The starting design is a 71-residue minibinder aimed at subunit E of an archaeal V-type proton ATPase.

Target: MSGASLEVKRAMLNARKELLDEVNEKAKEAVSQLPADKNLKVLKSVIEKNQANNSRISSNKKDEPVVRKLTKLTYSGEINCIGGVIIENENRTEYLDLRYETILKKVSERSLKQVSDILFG

Starting design: MSRRERRRRILSRIGSRALRRLKRQFPELVPPPFDDFDEGNYDEEAVRPLQAAVIAALAGVILQDFLALLA

Backbone model:
């Protein structure tokens, strides 16, 4: 591969990485800015599916009032996240990381082929 | 050609092709004026808005998957 051909390939790969990074950052922004009614619906679903046999729940400060209304689990304190919750069992030997950024990373990884096919097909 | 011009042409081509695929697969995520986009008639001065529309639409695809997973 010649020096000029290698430079073109590097430029293409850099452009691809930058576009994918921008898409993922835009998705993170969109999730962090969910309207209150959608945020409530997502939090309700996450909590309902995961609260059984657990004792403690944590969220960011903004969502504390909503989370307290959605569950009888003990509110364990503020965590630094764009949304979602952490749910723990009574003796804190296990926990569920259900923060929006954690879930979104997994969704983005699962969506990578679809997004890449549309961008680069 | 300069590195900046080469990069702009790469991004323009990626954006226009991606928009065509998005119009076909996710027409609800493609906002005006790009819902009437035609590769043969697109304005080269609209490269930055085109790229922004493509990025926003693809972020929308990921958001749809996020919401579908959680409810």

Two binder helices lie against a mostly helical site. On the first, Ile10, Leu11 and Ile14 cover a patch around target Met12 and Leu19, Arg7 forms a salt bridge with target Glu18, and Arg21 and Leu22 meet target Ile118. On the second, Ile55, Leu58, Ala59 and Ile62 follow target Val23, Ala27 and their neighbors, while Phe66 nestles among target Val31, Tyr100, Ile103 and Leu104.

All structures, and all verdicts on whether binding rises, falls or holds, come from computation rather than measurement. Each design swaps binder residues in the parent, the best design so far.

## Design 1

Q: What happens with valine in place of Phe26 and serine in place of Asp65?

A: Predicted affinity decreases sharply. In the parent, Phe26 rests on target Gln114 and Ile118, and Asp65 hydrogen-bonds to target Ser111. Shorter side chains may fall short of these partners, but the variant cannot be placed reliably, so the cause is uncertain.

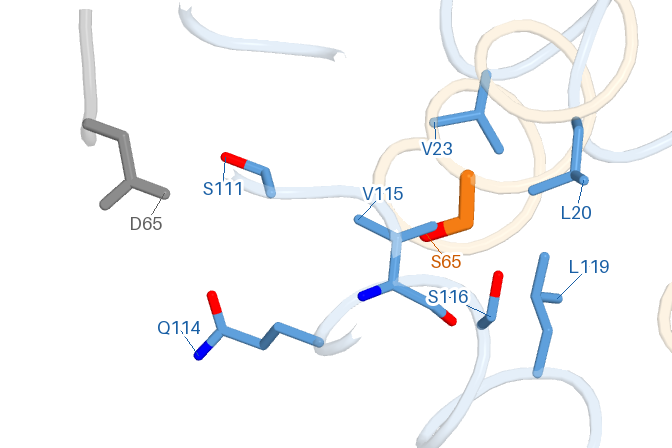
Serine in place of Asp65, overlaid on the parent's pose near target Ser111 and Gln114, with the old side chain gray, the new one orange and target residues blue. The close-ups each come from a single predicted structure, whose polar contacts are dashed; a bond that most other predictions lack is treated as absent in the text.

## Design 2

Q: How does the binder fare with aspartate in place of Ala59 and valine in place of Leu70?

A: It is expected to be a weaker binder. Asp59 stays against target Lys26 and Ala27, adding a hydrogen bond to the latter's backbone. Val70 keeps target Val42 and also reaches Val46 and Ile103. Burying a charge at position 59 may cost more than these contacts return.

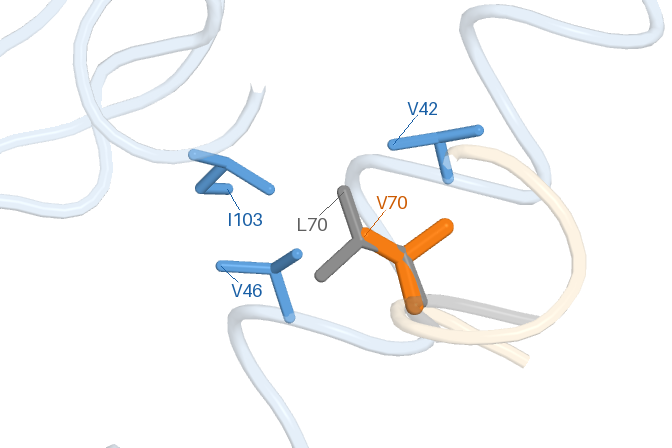
Valine in place of Leu70, with target Val42, Val46 and Ile103.

## Design 3

Q: What about valine in place of Leu69 and glutamine in place of Ala71?

A: Predicted affinity holds about level. Like the leucine, Val69 only grazes target Lys49 and Val107. Gln71 gains a backbone hydrogen bond to target Lys49, which needs no particular side chain. Both positions seem peripheral.

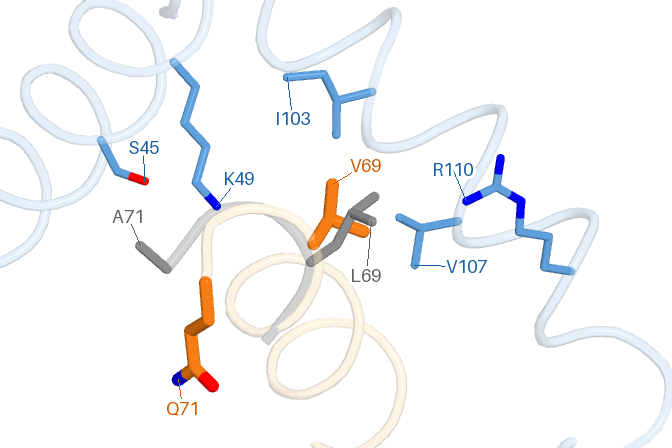
Valine in place of Leu69 and glutamine in place of Ala71, near target Lys49 and Val107.

## Design 4

Q: What follows from methionine in place of Arg7 and isoleucine in place of Ala59?

A: A much weaker binder is expected. Uncharged Met7 gives up the salt bridge to target Glu18. Ile59 meets target Lys26 and Ala27 as alanine did, but binder Ile55 loses that lysine, perhaps through crowding. Either swap could be responsible.

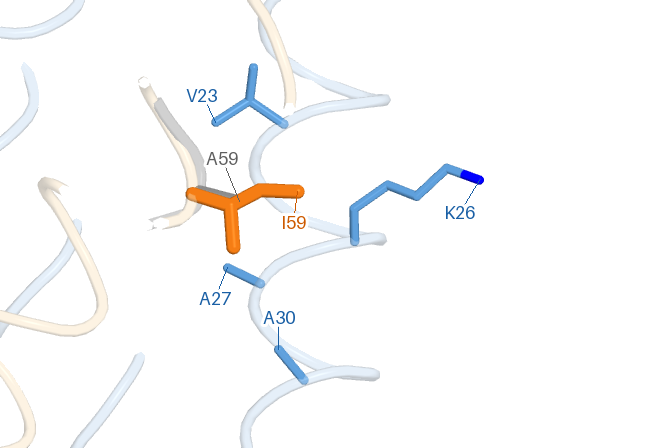
Isoleucine in place of Ala59, beside target Lys26 and Ala27.

## Design 5

Q: What is the effect of alanine in place of Arg21 and serine in place of Leu22?

A: Predicted affinity decreases steeply. Both original residues press on target Ile118, and Arg21 also hydrogen-bonds to its backbone. The small replacements probably leave it uncovered, though no dependable pose emerges to show this.

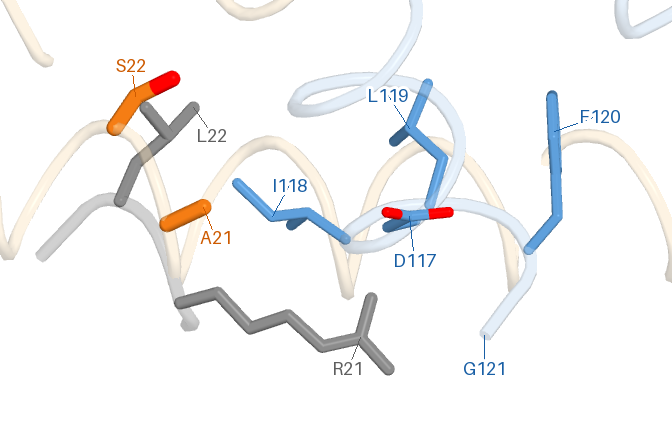
Alanine in place of Arg21 and serine in place of Leu22, near target Ile118 and Gly121.

## Design 6

Q: How do leucine in place of Phe26 and proline in place of Ala71 compare with the parent?

A: The design is expected to bind about as well. Leu26 only brushes target Gln114 and Ile118, where the ring sat snugly, and Pro71 skims target Ser45. An aromatic residue appears unnecessary at this loop position.

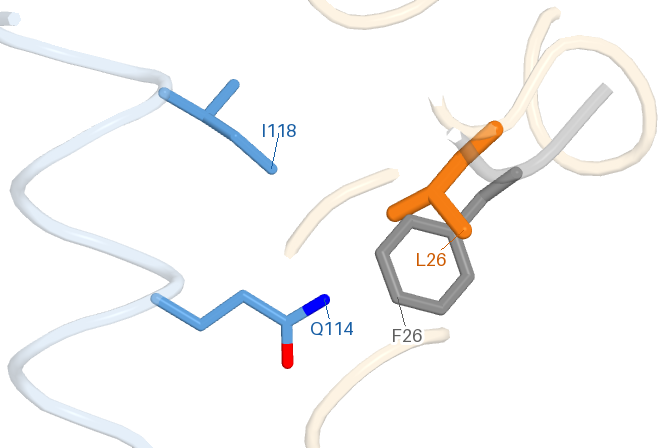
Leucine in place of Phe26, with target Gln114 and Ile118.

## Design 7

Q: What comes of histidine in place of Ile55 and arginine in place of Leu63?

A: Predicted affinity decreases. His55 keeps target Leu19 and Glu22 but loses Val23 and Lys26. Arg63 lies closer against target Ala30 and Leu34 than leucine did. Both swaps bring polar groups to largely nonpolar surface, a plausible cost.

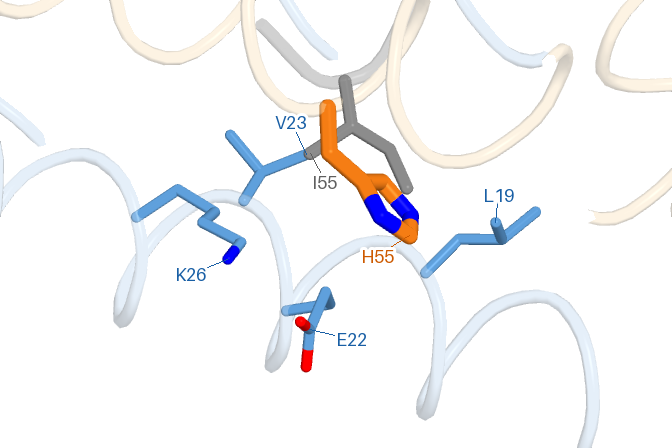
Histidine in place of Ile55, with target Leu19, Glu22, Val23 and Lys26.

## Design 8

Q: Where do glutamate in place of Ile14 and tyrosine in place of Phe26 leave the binder?

A: It is expected to be a far weaker binder. Ile14 sits among target Met12, Leu19, Leu119 and Phe120. Glu14 keeps only the phenylalanine and forms a salt bridge with target Arg16, while Tyr26 hydrogen-bonds to target Gln114. These polar gains probably cannot repay the lost hydrophobic burial.

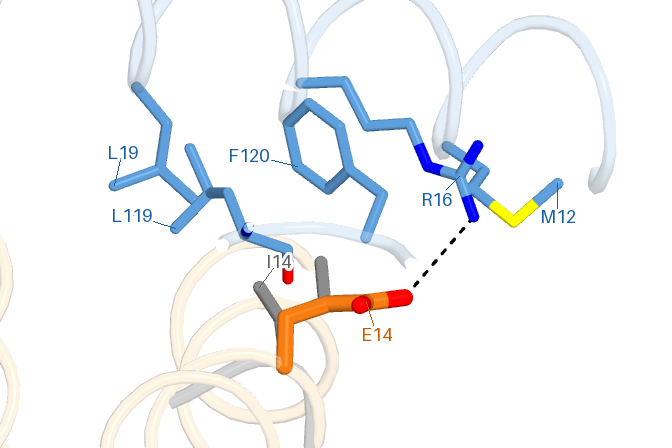
Glutamate in place of Ile14, near target Met12, Arg16, Leu19 and Phe120.

## Design 9

Q: What results from phenylalanine in place of Ile14 and valine in place of Leu58?

A: Predicted affinity decreases. Phe14 retains much of the hydrophobic patch, but trades target Leu119 for Arg16. Val58 holds target Val23, Val115 and Leu119 and releases Ile118. Both remain nonpolar, so shape is the likelier problem, though the pair leaves open where.

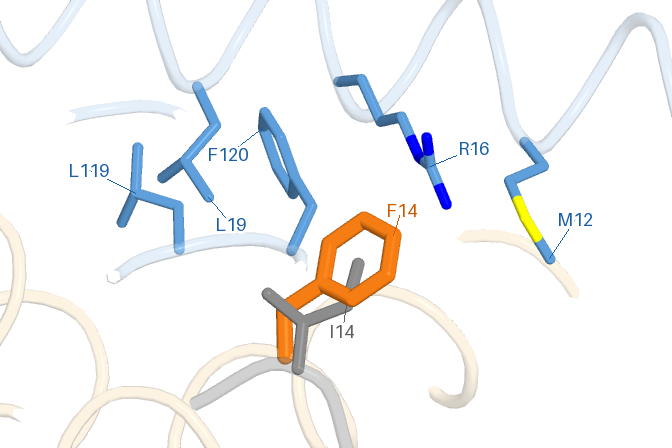
Phenylalanine in place of Ile14, among target Met12, Arg16, Leu19, Leu119 and Phe120.

## Design 10

Q: What do valine in place of Ile10 and isoleucine in place of Leu11 do?

A: They are expected to make a weaker binder. Ile10 lies on target Ala11 and Met12, and Leu11 on target Ala15 and Leu19, but neither replacement keeps a steady contact. Even conservative swaps can alter reach, since valine is shorter and isoleucine branches nearer the backbone.

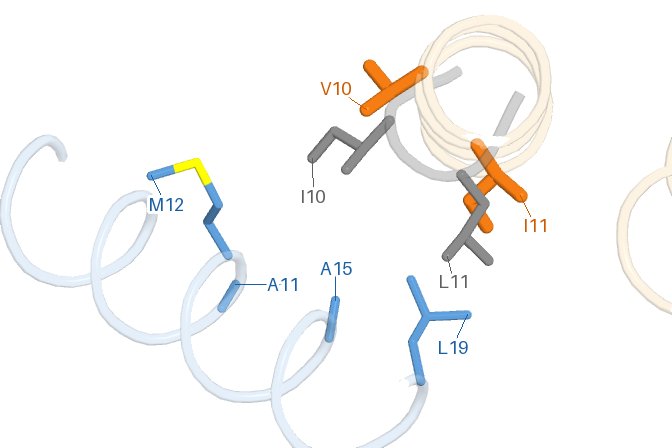
Valine in place of Ile10 and isoleucine in place of Leu11, opposite target Ala11, Met12, Ala15 and Leu19.

## Design 11

Q: What happens with lysine in place of Ile14 and asparagine in place of Leu22?

A: Predicted affinity decreases greatly. The binder shifts, with Lys14 leaving the hydrophobic patch to pair with target Asp117 and Asn22 losing target Ile118. The salt bridge from binder Arg7 also breaks. Without these nonpolar anchors, the first helix seems unable to hold its position.

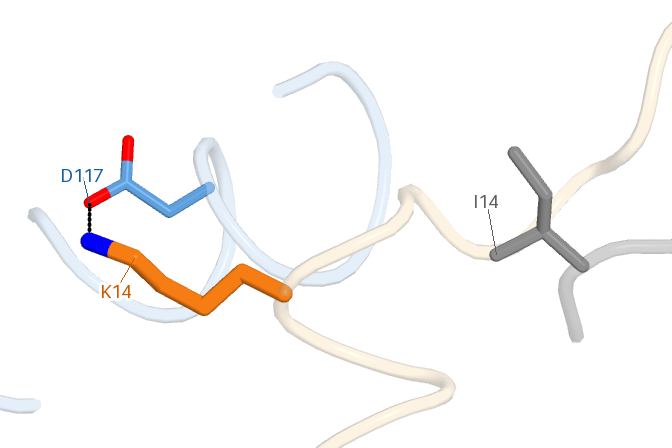
Lysine in place of Ile14, near target Asp117, with the parent overlaid on the new pose.

## Design 12

Q: How does the design fare with asparagine in place of Val61 and valine in place of Phe66?

A: A much weaker binder is expected. Asn61 turns a glancing contact with target Gln114 into a hydrogen bond. Val66 touches target Leu104 and Val107 but loses Val31, Tyr100 and Ile103, and binder Asp65 lets go of target Ser111. Valine is probably too small for the ring's pocket.

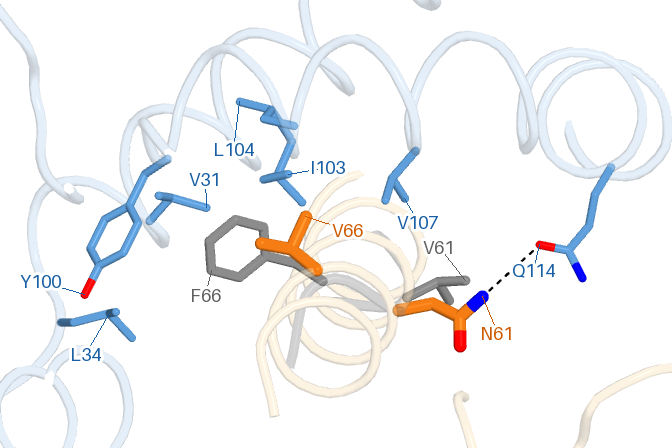
Valine in place of Phe66 and asparagine in place of Val61, near target Tyr100, Leu104, Val107 and Gln114.

## Design 13

Q: What about alanine in place of Leu22 and proline in place of Ile55?

A: Predicted affinity decreases by a wide margin. With no trustworthy pose, only chemistry offers clues. Alanine may not reach target Ile118, and proline, lacking a backbone amide hydrogen, may distort the second helix where it crosses target Val23.

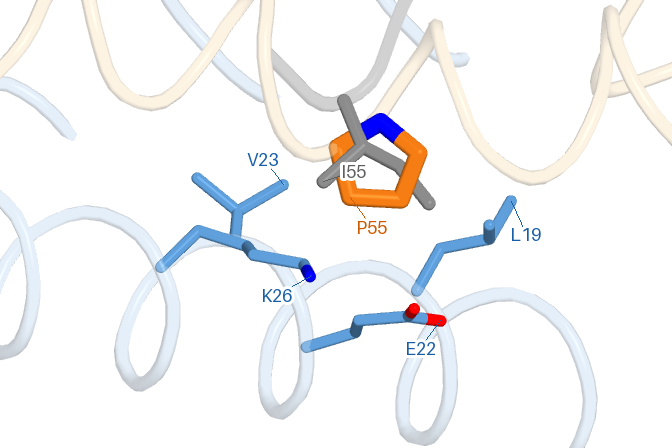
Proline in place of Ile55, near target Leu19, Glu22, Val23 and Lys26.

## Design 14

Q: What follows from glutamate in place of Asp65 and isoleucine in place of Leu70?

A: Predicted affinity is essentially unchanged. Glu65 loses the hydrogen bond to target Ser111, while Ile70 keeps target Val42 and adds Val46, Ile103 and backbone hydrogen bonds to Ser45 and Lys49. The effects may cancel, or both may be small.

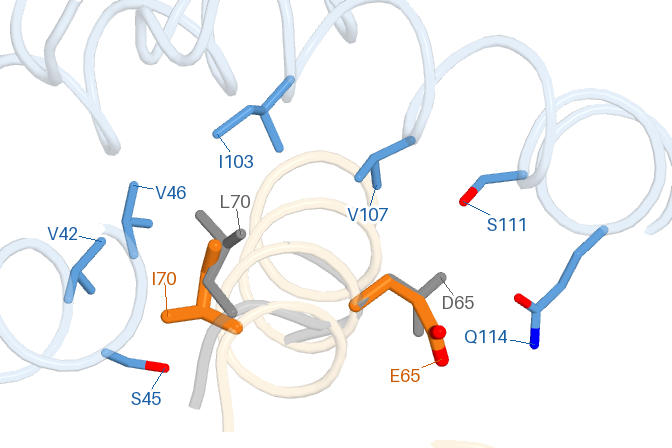
Isoleucine in place of Leu70 and glutamate in place of Asp65, near target Val42, Val46, Ile103 and Ser111.

## Design 15

Q: What is the effect of valine in place of Ile55 and valine in place of Leu58?

A: This is expected to be a stronger binder, and it becomes the parent. Val55 releases target Leu19 but keeps Glu22, Val23 and Lys26. Val58 releases target Ile118 but keeps Val23, Val115 and Leu119. Binder Arg21 gains a hydrogen bond to the target's backbone at Leu119. Smaller side chains may let the helices settle better. Val58 also appears in design 9, so its value may depend on the accompanying swap.

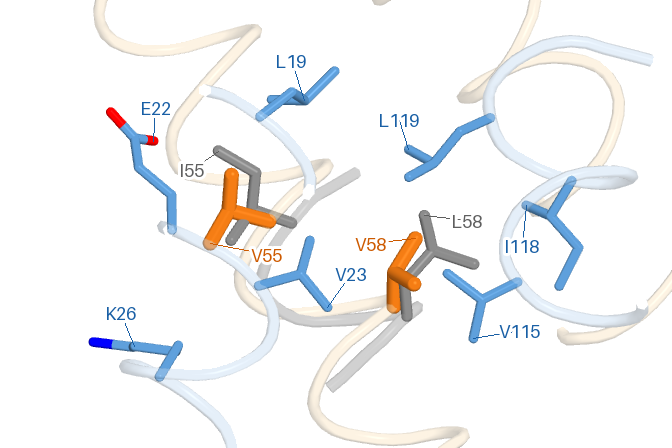
Valine in place of both Leu58 and Ile55, near target Glu22, Val23, Val115 and Leu119.

## Design 16

Q: What comes of glutamate in place of Pro33 and threonine in place of Gln51?

A: Predicted affinity increases, and both swaps carry forward into a new parent. Loop position 33 has no lasting target contact before or after. Gln51 lay on target Leu19 and hydrogen-bonded to Glu22, whereas Thr51 hardly reaches either. The contacts do not explain the gain.

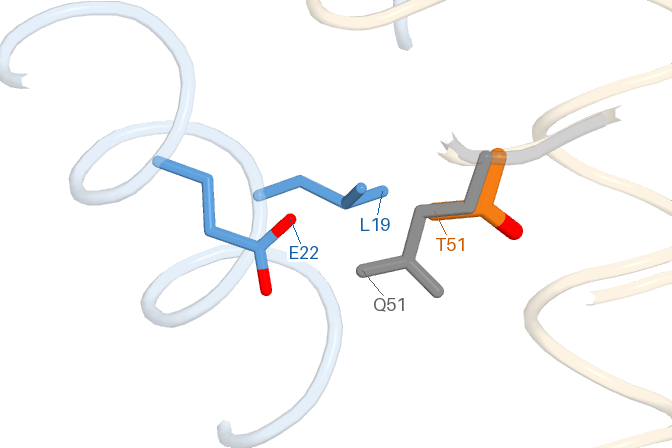
Threonine in place of Gln51, with target Leu19 and Glu22.

## Design 17

Q: How do aspartate in place of Asn41 and asparagine in place of Asp65 compare with the parent?

A: The design is expected to be a comparable binder. Loop position 41 stays clear of the target. Asn65 keeps the hydrogen bond to target Ser111 and adds one to Gln114, suggesting that this position needs no charge.

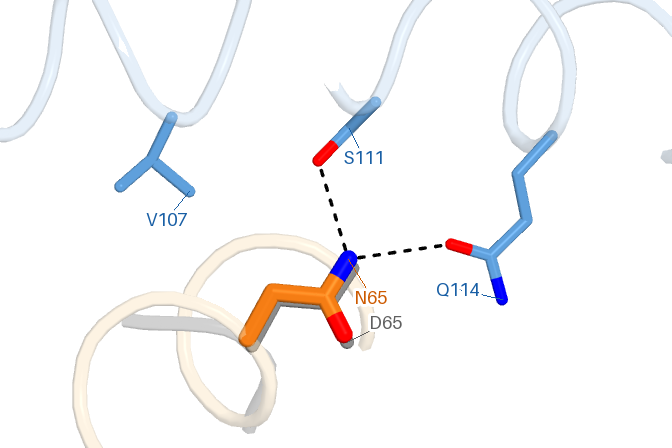
Asparagine in place of Asp65, with target Ser111 and Gln114.

## Design 18

Q: What results from proline in place of Arg13 and valine in place of Leu70?

A: Predicted affinity decreases. Val70 matches this parent's leucine against target Val42, Val46 and Ile103. Position 13 has no steady target contact either way, yet binder Leu11 and Ile14 both lose target Leu19. Proline may bend the first helix, although valine, also present in design 2, cannot be cleared.

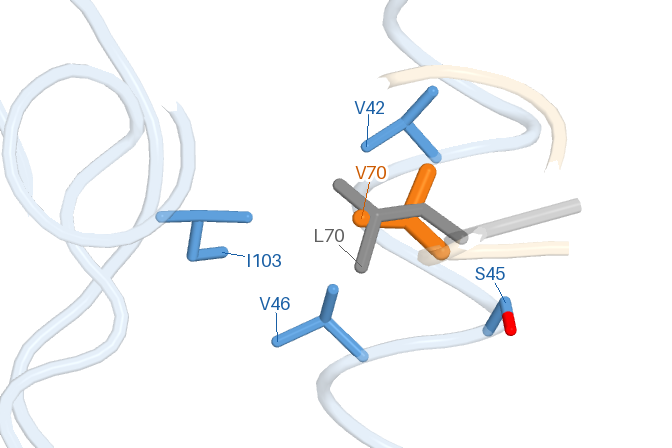
Valine in place of Leu70, with target Val42, Ser45, Val46 and Ile103.

## Design 19

Q: Where do isoleucine in place of Leu63 and asparagine in place of Phe66 leave the binder?

A: It is expected to be a far weaker binder. Ile63 firms up contact around target Ala30 and Val31. Asn66, however, leaves the pocket of target Val31, Tyr100, Ile103 and Leu104 for Val107 and a hydrogen bond to Ser111. As in design 12, losing the ring is the likely cost.

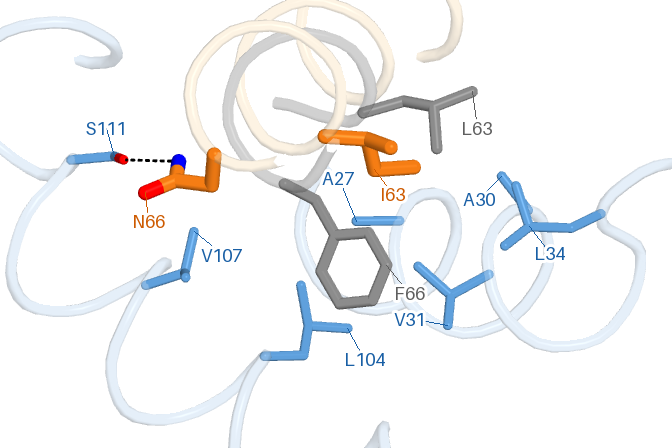
Asparagine in place of Phe66 and isoleucine in place of Leu63, near target Ala30, Val31, Leu104 and Ser111.

## What the target wants

Design 16 is the best overall, carrying Glu33, Thr51, Val55 and Val58. Its modelled interface is confident, and it is expected to be a much stronger binder than the starting design.

Final design: MSRRERRRRILSRIGSRALRRLKRQFPELVPPEFDDFDEGNYDEEAVRPLTAAVVAAVAGVILQDFLALLA

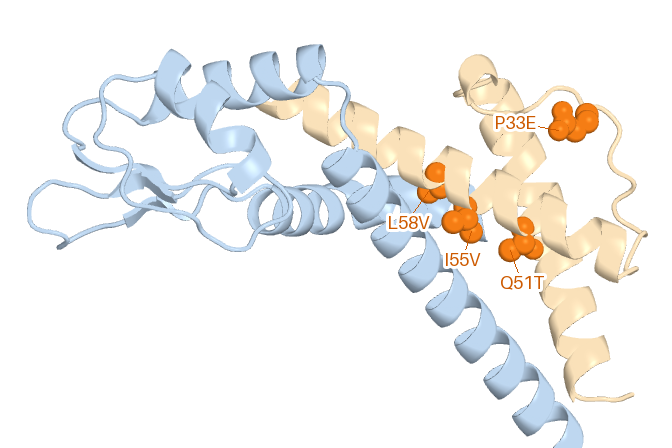
The final complex, with the target pale blue, the binder pale orange and side chains that differ from the start as orange spheres.

Because swaps come in pairs, lessons about single positions are inferences. On the binder's first helix, the predictions favor nonpolar residues of the right reach: Ile10, Leu11 and Ile14 over the patch running from target Ala11 to Leu19 and Phe120, and Leu22 against target Ile118. They also favor keeping Arg7 for target Glu18 and Arg21 for the target's backbone at Ile118.

On the second helix, they favor compact Val55 and Val58 together over target Val23, a small Ala59 facing target Ala27, and the large ring of Phe66 in the pocket by target Tyr100. Binder positions 26, 65, 69 and 71 tolerate some variation.

The predictions argue against charge at binder position 14, small or polar residues at 22 and 66, and proline within either helix. A new hydrogen bond or salt bridge does not appear to make up for hydrophobic surface left uncovered.